A binder for this pyridoxamine 5'-phosphate oxidase N-terminal domain-containing protein faces a surface of mixed chemistry. Aromatic and aliphatic side chains, which tend to shed water, lie near arginines, lysines and glutamines, which need polar partners when water is displaced. Here a helical minibinder of 91 residues has to accommodate both.

Target sequence: MTKLDDDARKILEGKNFIFLATVNPDGSPQVTPTWVDTDGHYVLINTAVGRVKHRNVKKNPQVALAITEQGNPYKLVMIKGRVIEEVTGHVAEDHIDKMAKKYTGAEKYQNRRPGEKRVLLKIEPHHVSRMR

Starting binder: MIEELIAGAFAALISSKTPTDAFIAIVRVAISFIRKAEARGESPDEVIIDLDEILGDMGPGENSPFFRSMTPEQKEAWRLAEEIVEKFRRR

Predicted structure:
């Protein structure tokens, strides 16, 4: 496990979008941008039960992440890691509300689909690298 | 096509000044790739699936400052994206 340094934590705490790469059953990648958080130790990504990215990490928990400060390609942080925990229930539902407030200013996440259950992915970083 | 979509989304992100602009630029790139696939007679489904995940995990709410900061053109792009994914889900 590689600890997140101050610069990586700062970028993850900002209103920056992260690209999350997961592995499909056939070995090909899926890459999507999404919101991101950290608790200082893990990279935290909130999604919903049953999405492609969720099904992918259940089968293969290895992930790659790329994030840059908004509008600045030279502050790029790349993380290789592993999903080590999936959290559901009120913790995950509260967390997507936190993310909506961080990124949009709304008190609650307002774009839930019918019947949707949120899942919080805790990602343990194994390699952290950056471009200058 | 996936490689081009990723490159387009990254270029949109690095050239945008605000999270709102970045989100909409990414949405427009996805719509563009869906349209190109359709024009070529290719299935747009993988791009639609990715767009659905983007909207469902980072979409604005109509009552948020994020949505209120959008121009009419940006709101139109977002509404079109939601329509595309809703139609796909009903299939």
């Amino acid at each position: 496990m590689t600890k997140l340094d101050d610069d990586a934590r700062k970028i993850l705490e900002g209103k920056n979008f992260i690209f999350l790469a997961t592995v499909n059953p056939d070995g090909s990648p899926q890459v999507t941008p999404t919101w991101v958080d950290t608790d200082g130790h893990y990279v935290l990504i909130n999604t919903a039960v049953g999405r492609v990215k969720h099904r992918n990490v259940k089968k293969n928990p290895q992930v790659a992440l790329a994030i840059t400060e908004q509008g600045n390609p030279y502050k790029l942080v790349m993380i290789k890691g592993r999903v080590i925990e999936e959290v559901t229930g009120h913790v995950a539902e509260d967390h997507i509300d936190k993310m909506a407030k961080k990124y949009t200013g709304a008190e609650k996440y307002q774009n839930r689909r019918p019947g949707e259950k949120r899942v919080l992915l805790k990602i343990e970083p194994h390699h952290v690298s950056r471009m200058r | 096509m996936i490689e081009e979509l990723i490159a387009g989304a990254f270029a949109a992100l690095i050239s945008s000044k605000t999270p709102t602009d970045a989100f909409i630029a990414i949405v427009r790139v996805a719509i563009s790739f869906i349209r190109k696939a359709e024009a070529r007679g290719e299935s747009p489904d993988e791009v639609i699936i990715d767009l659905d995940e983007i909207l469902g995990d980072m979409g604005p709410g109509e009552n948020s400052p994020f949505f209120r900061s959008m121009t009419p053109e940006q709101k139109e792009a977002w509404r079109l994206a939601e329509e595309i994914v809703e139609k796909f889900r009903r299939r």

All structures and binding effects described here come from computation rather than measurement. Each variant is compared with the baseline, the best design so far, which at first is the starting binder. Swaps are always in the binder.

## Variant 1: position 53

Swapping E to D at position 53, in helix 3, is predicted to impair binding. Binder E53 hydrogen-bonds to target Q30 and the backbone of V52, and lies against R51, V52 and K53. Aspartate keeps only the Q30 bond and the R51 contact. Since the charge is unchanged, the likely problem is reach: the side chain is one methylene shorter.

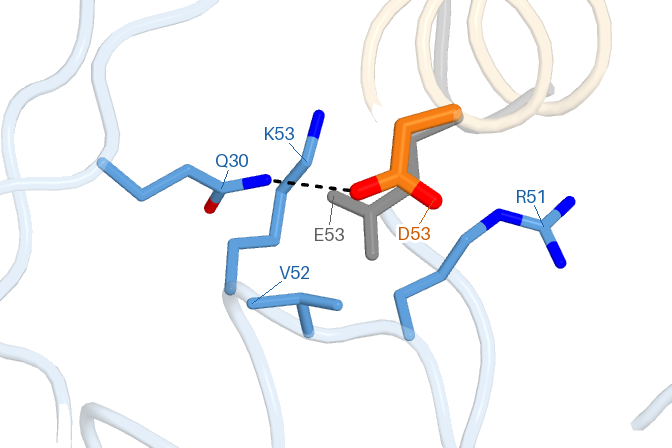
E to D at position 53, with the old side chain in gray, the new one in orange, and target Q30, R51, V52 and K53 in blue. The close-ups each come from a single predicted structure, whose polar contacts are dashed; the text follows the consensus of the predictions, so the two can differ.

## Variant 2: position 57

D to Y at position 57, also in helix 3, is predicted to impair binding severely. Binder D57 forms salt bridges with target R51, K53 and R118 and a hydrogen bond with T47. With tyrosine, the binder cannot be placed reliably, so its new contacts are unknown. A large neutral ring is presumably a poor substitute for a compact carboxylate among positive charges.

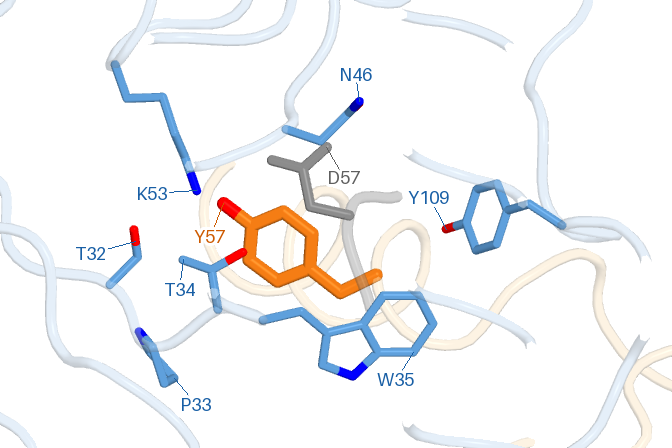
D to Y at position 57, overlaid on the baseline pose near target residues including W35, N46, K53 and Y109.

## Variant 3: positions 9 and 53

This variant combines A to V at position 9, in helix 1, with E to I at position 53, and is predicted to impair binding greatly. In the baseline, binder A9 touches target F19, while binder E53 bonds to target Q30 and V52. No dependable structure emerges for the new complex. An isoleucine side chain cannot form those hydrogen bonds, a plausible cause, although valine may share the blame.

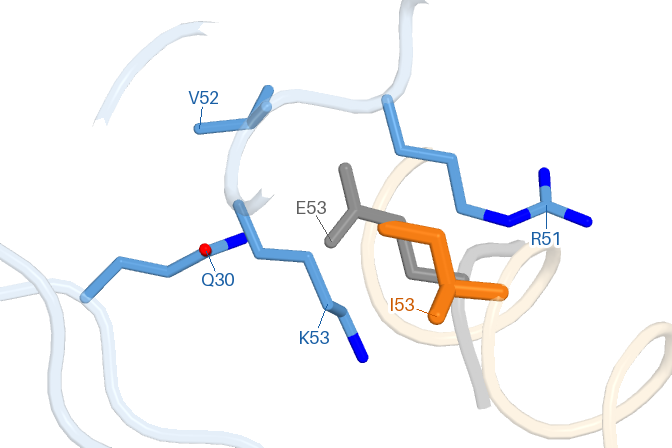
E to I at position 53, overlaid on the baseline pose with target Q30, R51, V52 and K53.

## Variant 4: positions 58 and 61

Together, M to F at position 58 and G to S at position 61, in the loop after helix 3, are predicted to impair binding sharply. Binder F58 keeps methionine's contacts with target F17, T34 and W35 and adds P33. Binder S61 hydrogen-bonds to target Q110, which glycine only grazed.

Elsewhere, binder E53 gains a salt bridge to target K53, but binder I26 and D57 lose their packing against target F17 and R51, respectively. The rigid ring may fit less well than methionine, or the loop may need glycine's flexibility. The paired swaps leave this open.

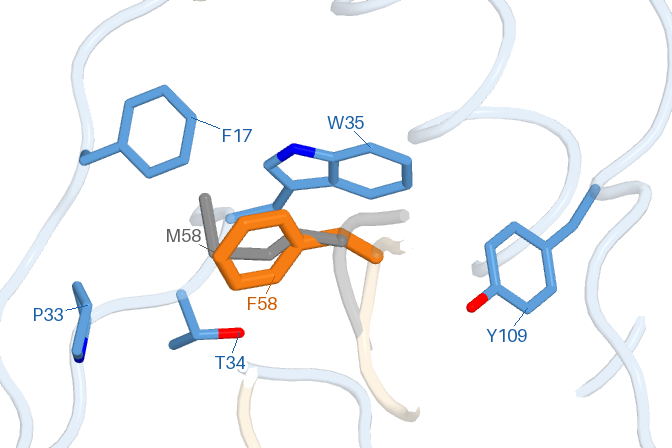
M to F at position 58, beside target F17, P33, T34, W35 and Y109.

## Variant 5: position 23

In helix 2, F to W at position 23 is predicted to impair binding by a wide margin. Binder F23 rests against target F17, and tryptophan keeps that contact while also reaching target P33. The contacts do not explain the loss, though the larger ring may be hard to accommodate.

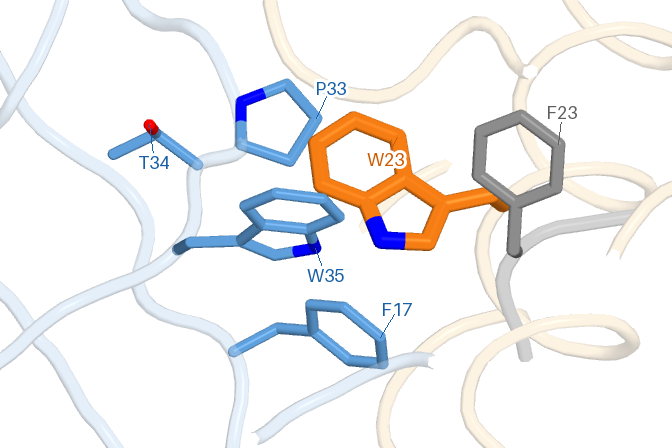
F to W at position 23, with target F17, P33, T34 and W35.

## Variant 6: position 50

D to T at position 50, in helix 3, leaves predicted binding about the same. Binder D50 hydrogen-bonds to target Q30 and sits against T32, whereas threonine only brushes target V31 and T32. Binder I26 also loses target P33, while binder N63 gains a backbone hydrogen bond with target Q110. Either the aspartate's contacts matter little or the changes offset each other. The baseline keeps D50.

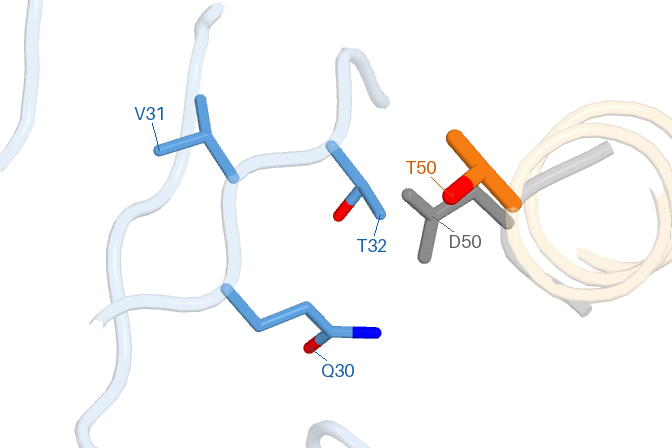
D to T at position 50, facing target Q30, V31 and T32.

## Variant 7: positions 43 and 53

Pairing S to D at position 43 with E to D at position 53 is predicted to impair binding. Binder position 43 lies in a loop and makes no lasting target contact in either form. Binder D53 keeps target Q30, R51 and K53 but again loses V52. Because the swap at 53 is unfavorable alone, it could account for this result.

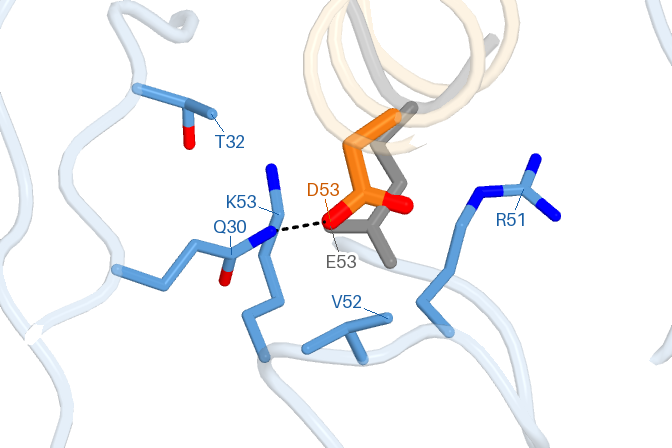
E to D at position 53, among target Q30, T32, R51, V52 and K53.

## Variant 8: position 23

The swap of F to V at position 23 is predicted to impair binding. Valine still touches target F17, but nearby binder I26 no longer does. With both a smaller and a larger side chain faring worse, phenylalanine appears well sized for this aromatic patch.

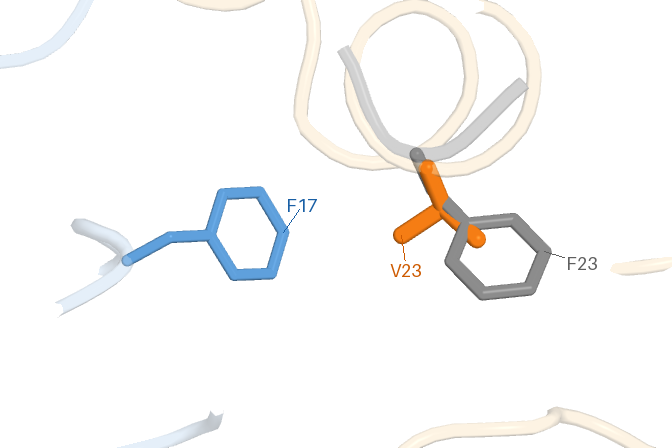
F to V at position 23, next to target F17.

## Variant 9: position 13

Changing L to G at position 13, in helix 1, is predicted to impair binding. Binder L13 covers target F17 and F19, while glycine retains only the backbone hydrogen bond with target Q70. Binder A9 also loses target F19, although binder I14 gains target T68. Removing the side chain probably leaves F19 poorly covered, and glycine may loosen the helix.

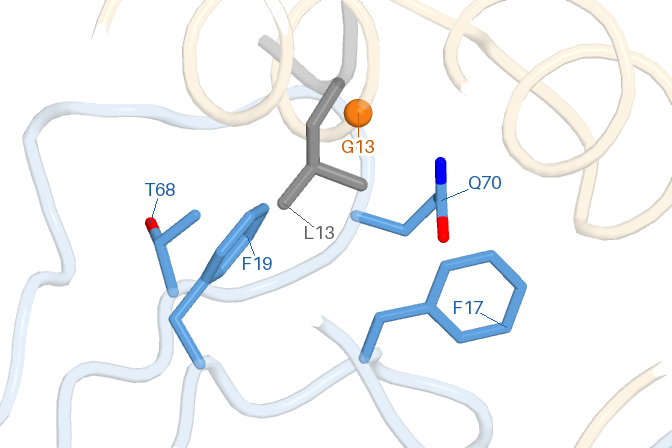
L to G at position 13, with target F17, F19, T68 and Q70.

## Variant 10: position 17

K to L at position 17, in the loop after helix 1, is predicted to impair binding. Either residue makes only glancing contact with target Q70, and binder N63 gains a backbone hydrogen bond with target Q110. These contacts offer no clear reason for the outcome.

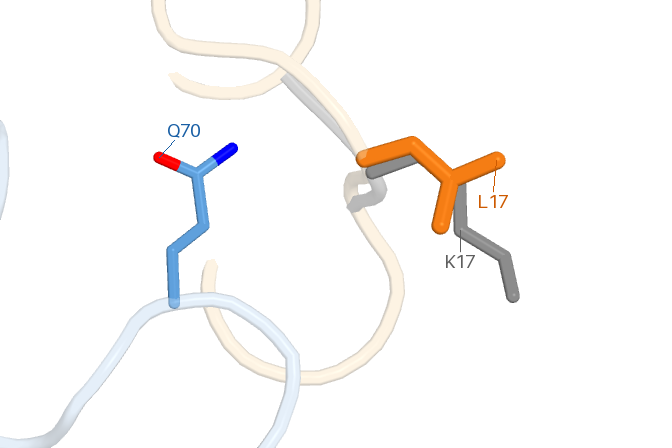
K to L at position 17, near target Q70.

## Variant 11: position 13

L to N at position 13 is predicted to improve binding, and this variant becomes the baseline. Asparagine stays against target F19 but gives up target F17 and the backbone bond with Q70. Binder I14 gains target T68, binder P19 loses target K15 and F17, and binder I26 also loses F17.

So many losses make the improvement hard to explain from contacts alone. Unlike glycine, however, asparagine preserves the packing against target F19, which may be what separates the two swaps.

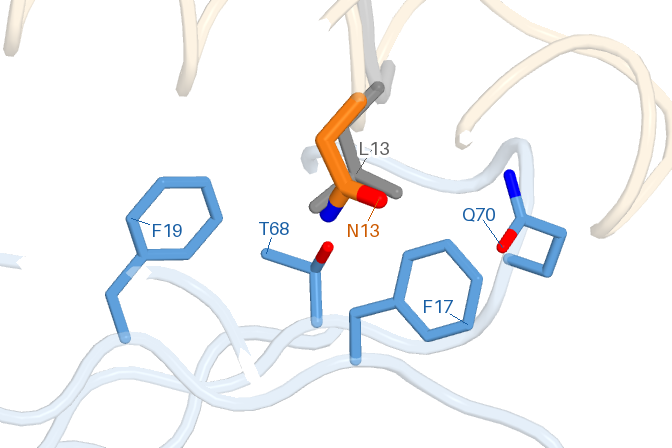
L to N at position 13, with target F17, F19, T68 and Q70.

## Variant 12: position 50

On the new baseline, D to L at position 50 is predicted to impair binding. Leucine still meets target T32 but cannot hydrogen-bond to Q30, and binder I54 loses its own contact with T32. In exchange, binder I26 regains target F17 and binder E53 forms a salt bridge with target K53. Threonine loses the Q30 bond without evident cost, so leucine's bulk or nonpolar character is the likelier problem.

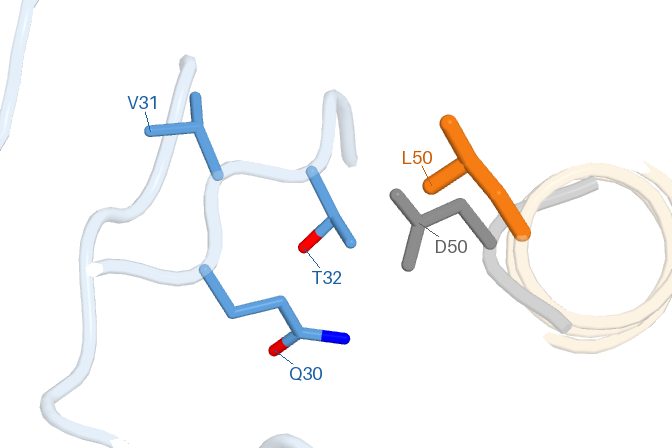
D to L at position 50, facing target Q30, V31 and T32.

## Variant 13: position 26

Trimming I to V at position 26, in helix 2, is predicted to impair binding. Isoleucine sits against target P33, which the shorter valine scarcely reaches. Binder S16 loses its backbone bond with target Q70, and binder E82 its salt bridge with target R113. A new backbone bond from binder I14 to target G71, and contact between binder P19 and target K15, apparently fail to compensate.

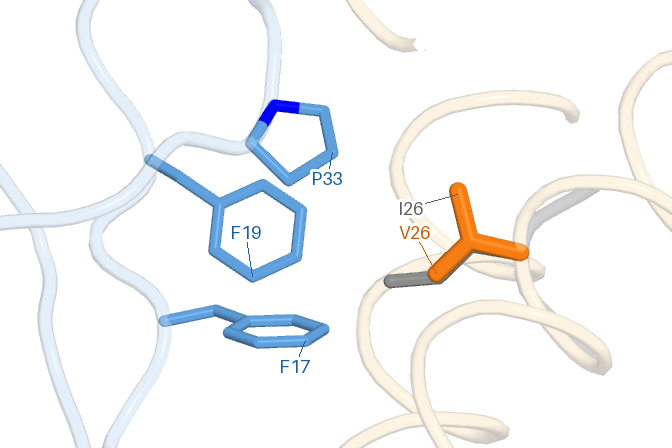
I to V at position 26, beside target F17, F19 and P33.

## Variant 14: position 57

D to Y at position 57, now in the binder carrying N13, is again predicted to impair binding severely. The swap removes the carboxylate that engages target T47, R51, K53 and R118, and the modelled complex has no trustworthy arrangement. The same result in both backgrounds suggests that this aspartate is an anchor.

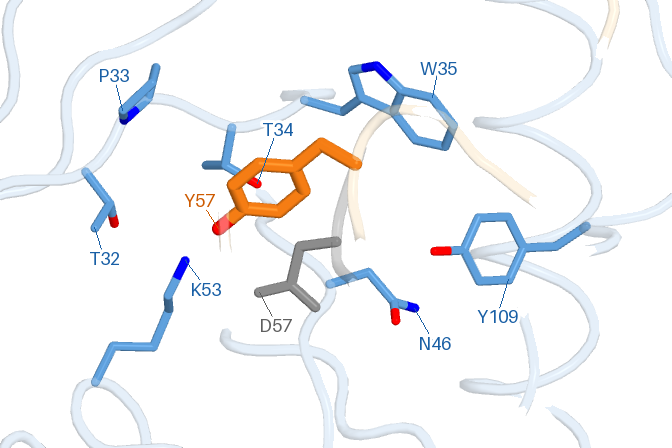
D to Y at position 57, overlaid on the baseline pose near target residues including T32, W35, K53 and Y109.

## Variant 15: position 14

Predicted binding is essentially unchanged by I to Y at position 14, in helix 1. Isoleucine contacts target T68 and P73, while tyrosine keeps only P73. Binder P19 regains target K15 and F17, and binder I26 regains F17, perhaps balancing that loss. The baseline retains I14.

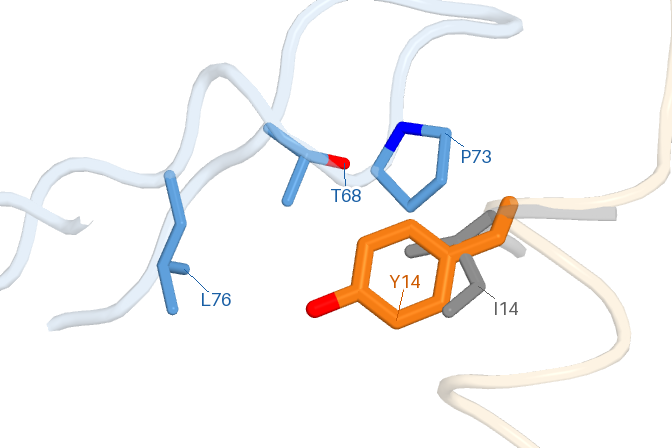
I to Y at position 14, with target T68, P73 and L76.

## Variant 16: position 78

In helix 5, W to Y at position 78 is predicted to improve binding, and the swap is carried forward. Tryptophan has no persistent target contact, and tyrosine only skims target N111. Binder P60, meanwhile, comes to rest against target T104. The benefit may be indirect, with the smaller ring letting the loop after helix 3 settle against the target.

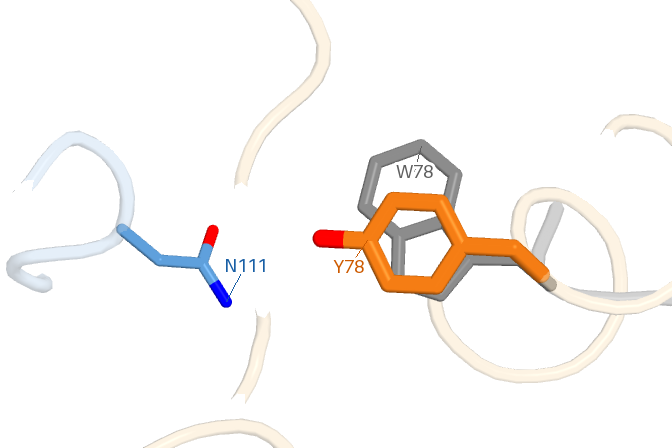
W to Y at position 78, near target N111.

## Variant 17: positions 9 and 59

A to L at position 9 and G to Y at position 59 are jointly predicted to improve binding, and both enter the baseline. Binder L9 touches target F19, as alanine did. Where the loop glycine only brushed target W35, Y109 and N111, binder Y59 lies against target Y109, Q110 and R112.

Binder N13 gains target F17, and binder D52 gains a salt bridge and a backbone hydrogen bond with target R112. Backbone bonds are lost between binder L55 and target Y109 and N111, and between binder G56 and target Y109. Both larger side chains plausibly bury more surface, but neither can be credited alone.

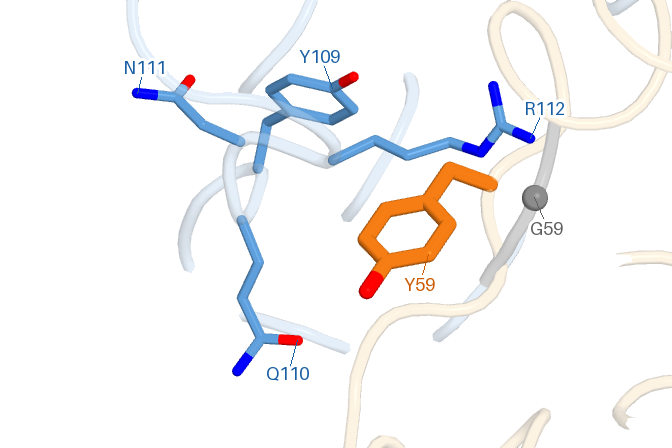
G to Y at position 59, alongside target Y109, Q110, N111 and R112.

## What this target wants

The best design overall is variant 17, which differs from the start by L9, N13, Y59 and Y78. Together these swaps are predicted to improve binding greatly, and the interface is modelled with confidence.

Final binder: MIEELIAGLFAANISSKTPTDAFIAIVRVAISFIRKAEARGESPDEVIIDLDEILGDMYPGENSPFFRSMTPEQKEAYRLAEEIVEKFRRR

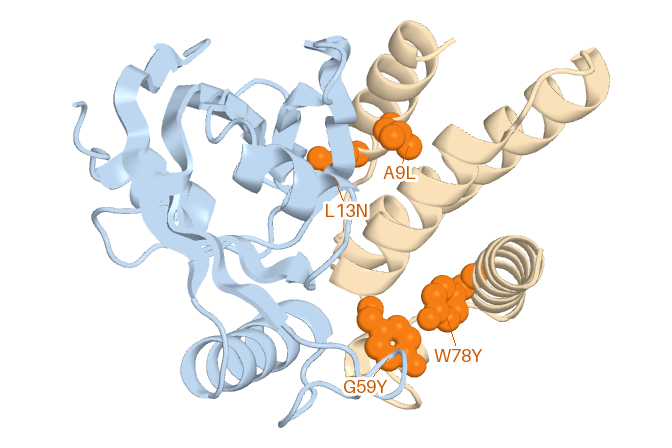
The whole final complex, with the target in pale blue, the binder in pale orange and the side chains that differ from the start as orange spheres.

The predictions favor acidic residues on binder helix 3 facing the target's positive charges. Binder D57 supplies a compact carboxylate for target R51, K53 and R118, and binder E53 has the length to reach the backbone of target V52. Binder D52, E82 and E86 form further salt bridges around target R112 and R113, although no swap tests them.

On the nonpolar patch, the predictions favor closely sized side chains: binder F23 against target F17, binder I26 against target P33, and a side chain at position 13 that covers target F19, with asparagine preferred to leucine. Binder M58 lies across target F17, P33, T34 and W35. Binder L9 and Y59 are favored as a pair, and Y78 is preferred to tryptophan at the edge of the interface. Position 14 tolerates tyrosine, and position 50 tolerates threonine.

The predictions argue against tyrosine at binder position 57, shorter side chains at 26 and 53, tryptophan or valine at 23, glycine at 13, and leucine at 17 or 50. They also disfavor the binder pairs V9 with I53 and F58 with S61. Across this site, matching charge, reach and shape appears to matter more than simply adding contacts.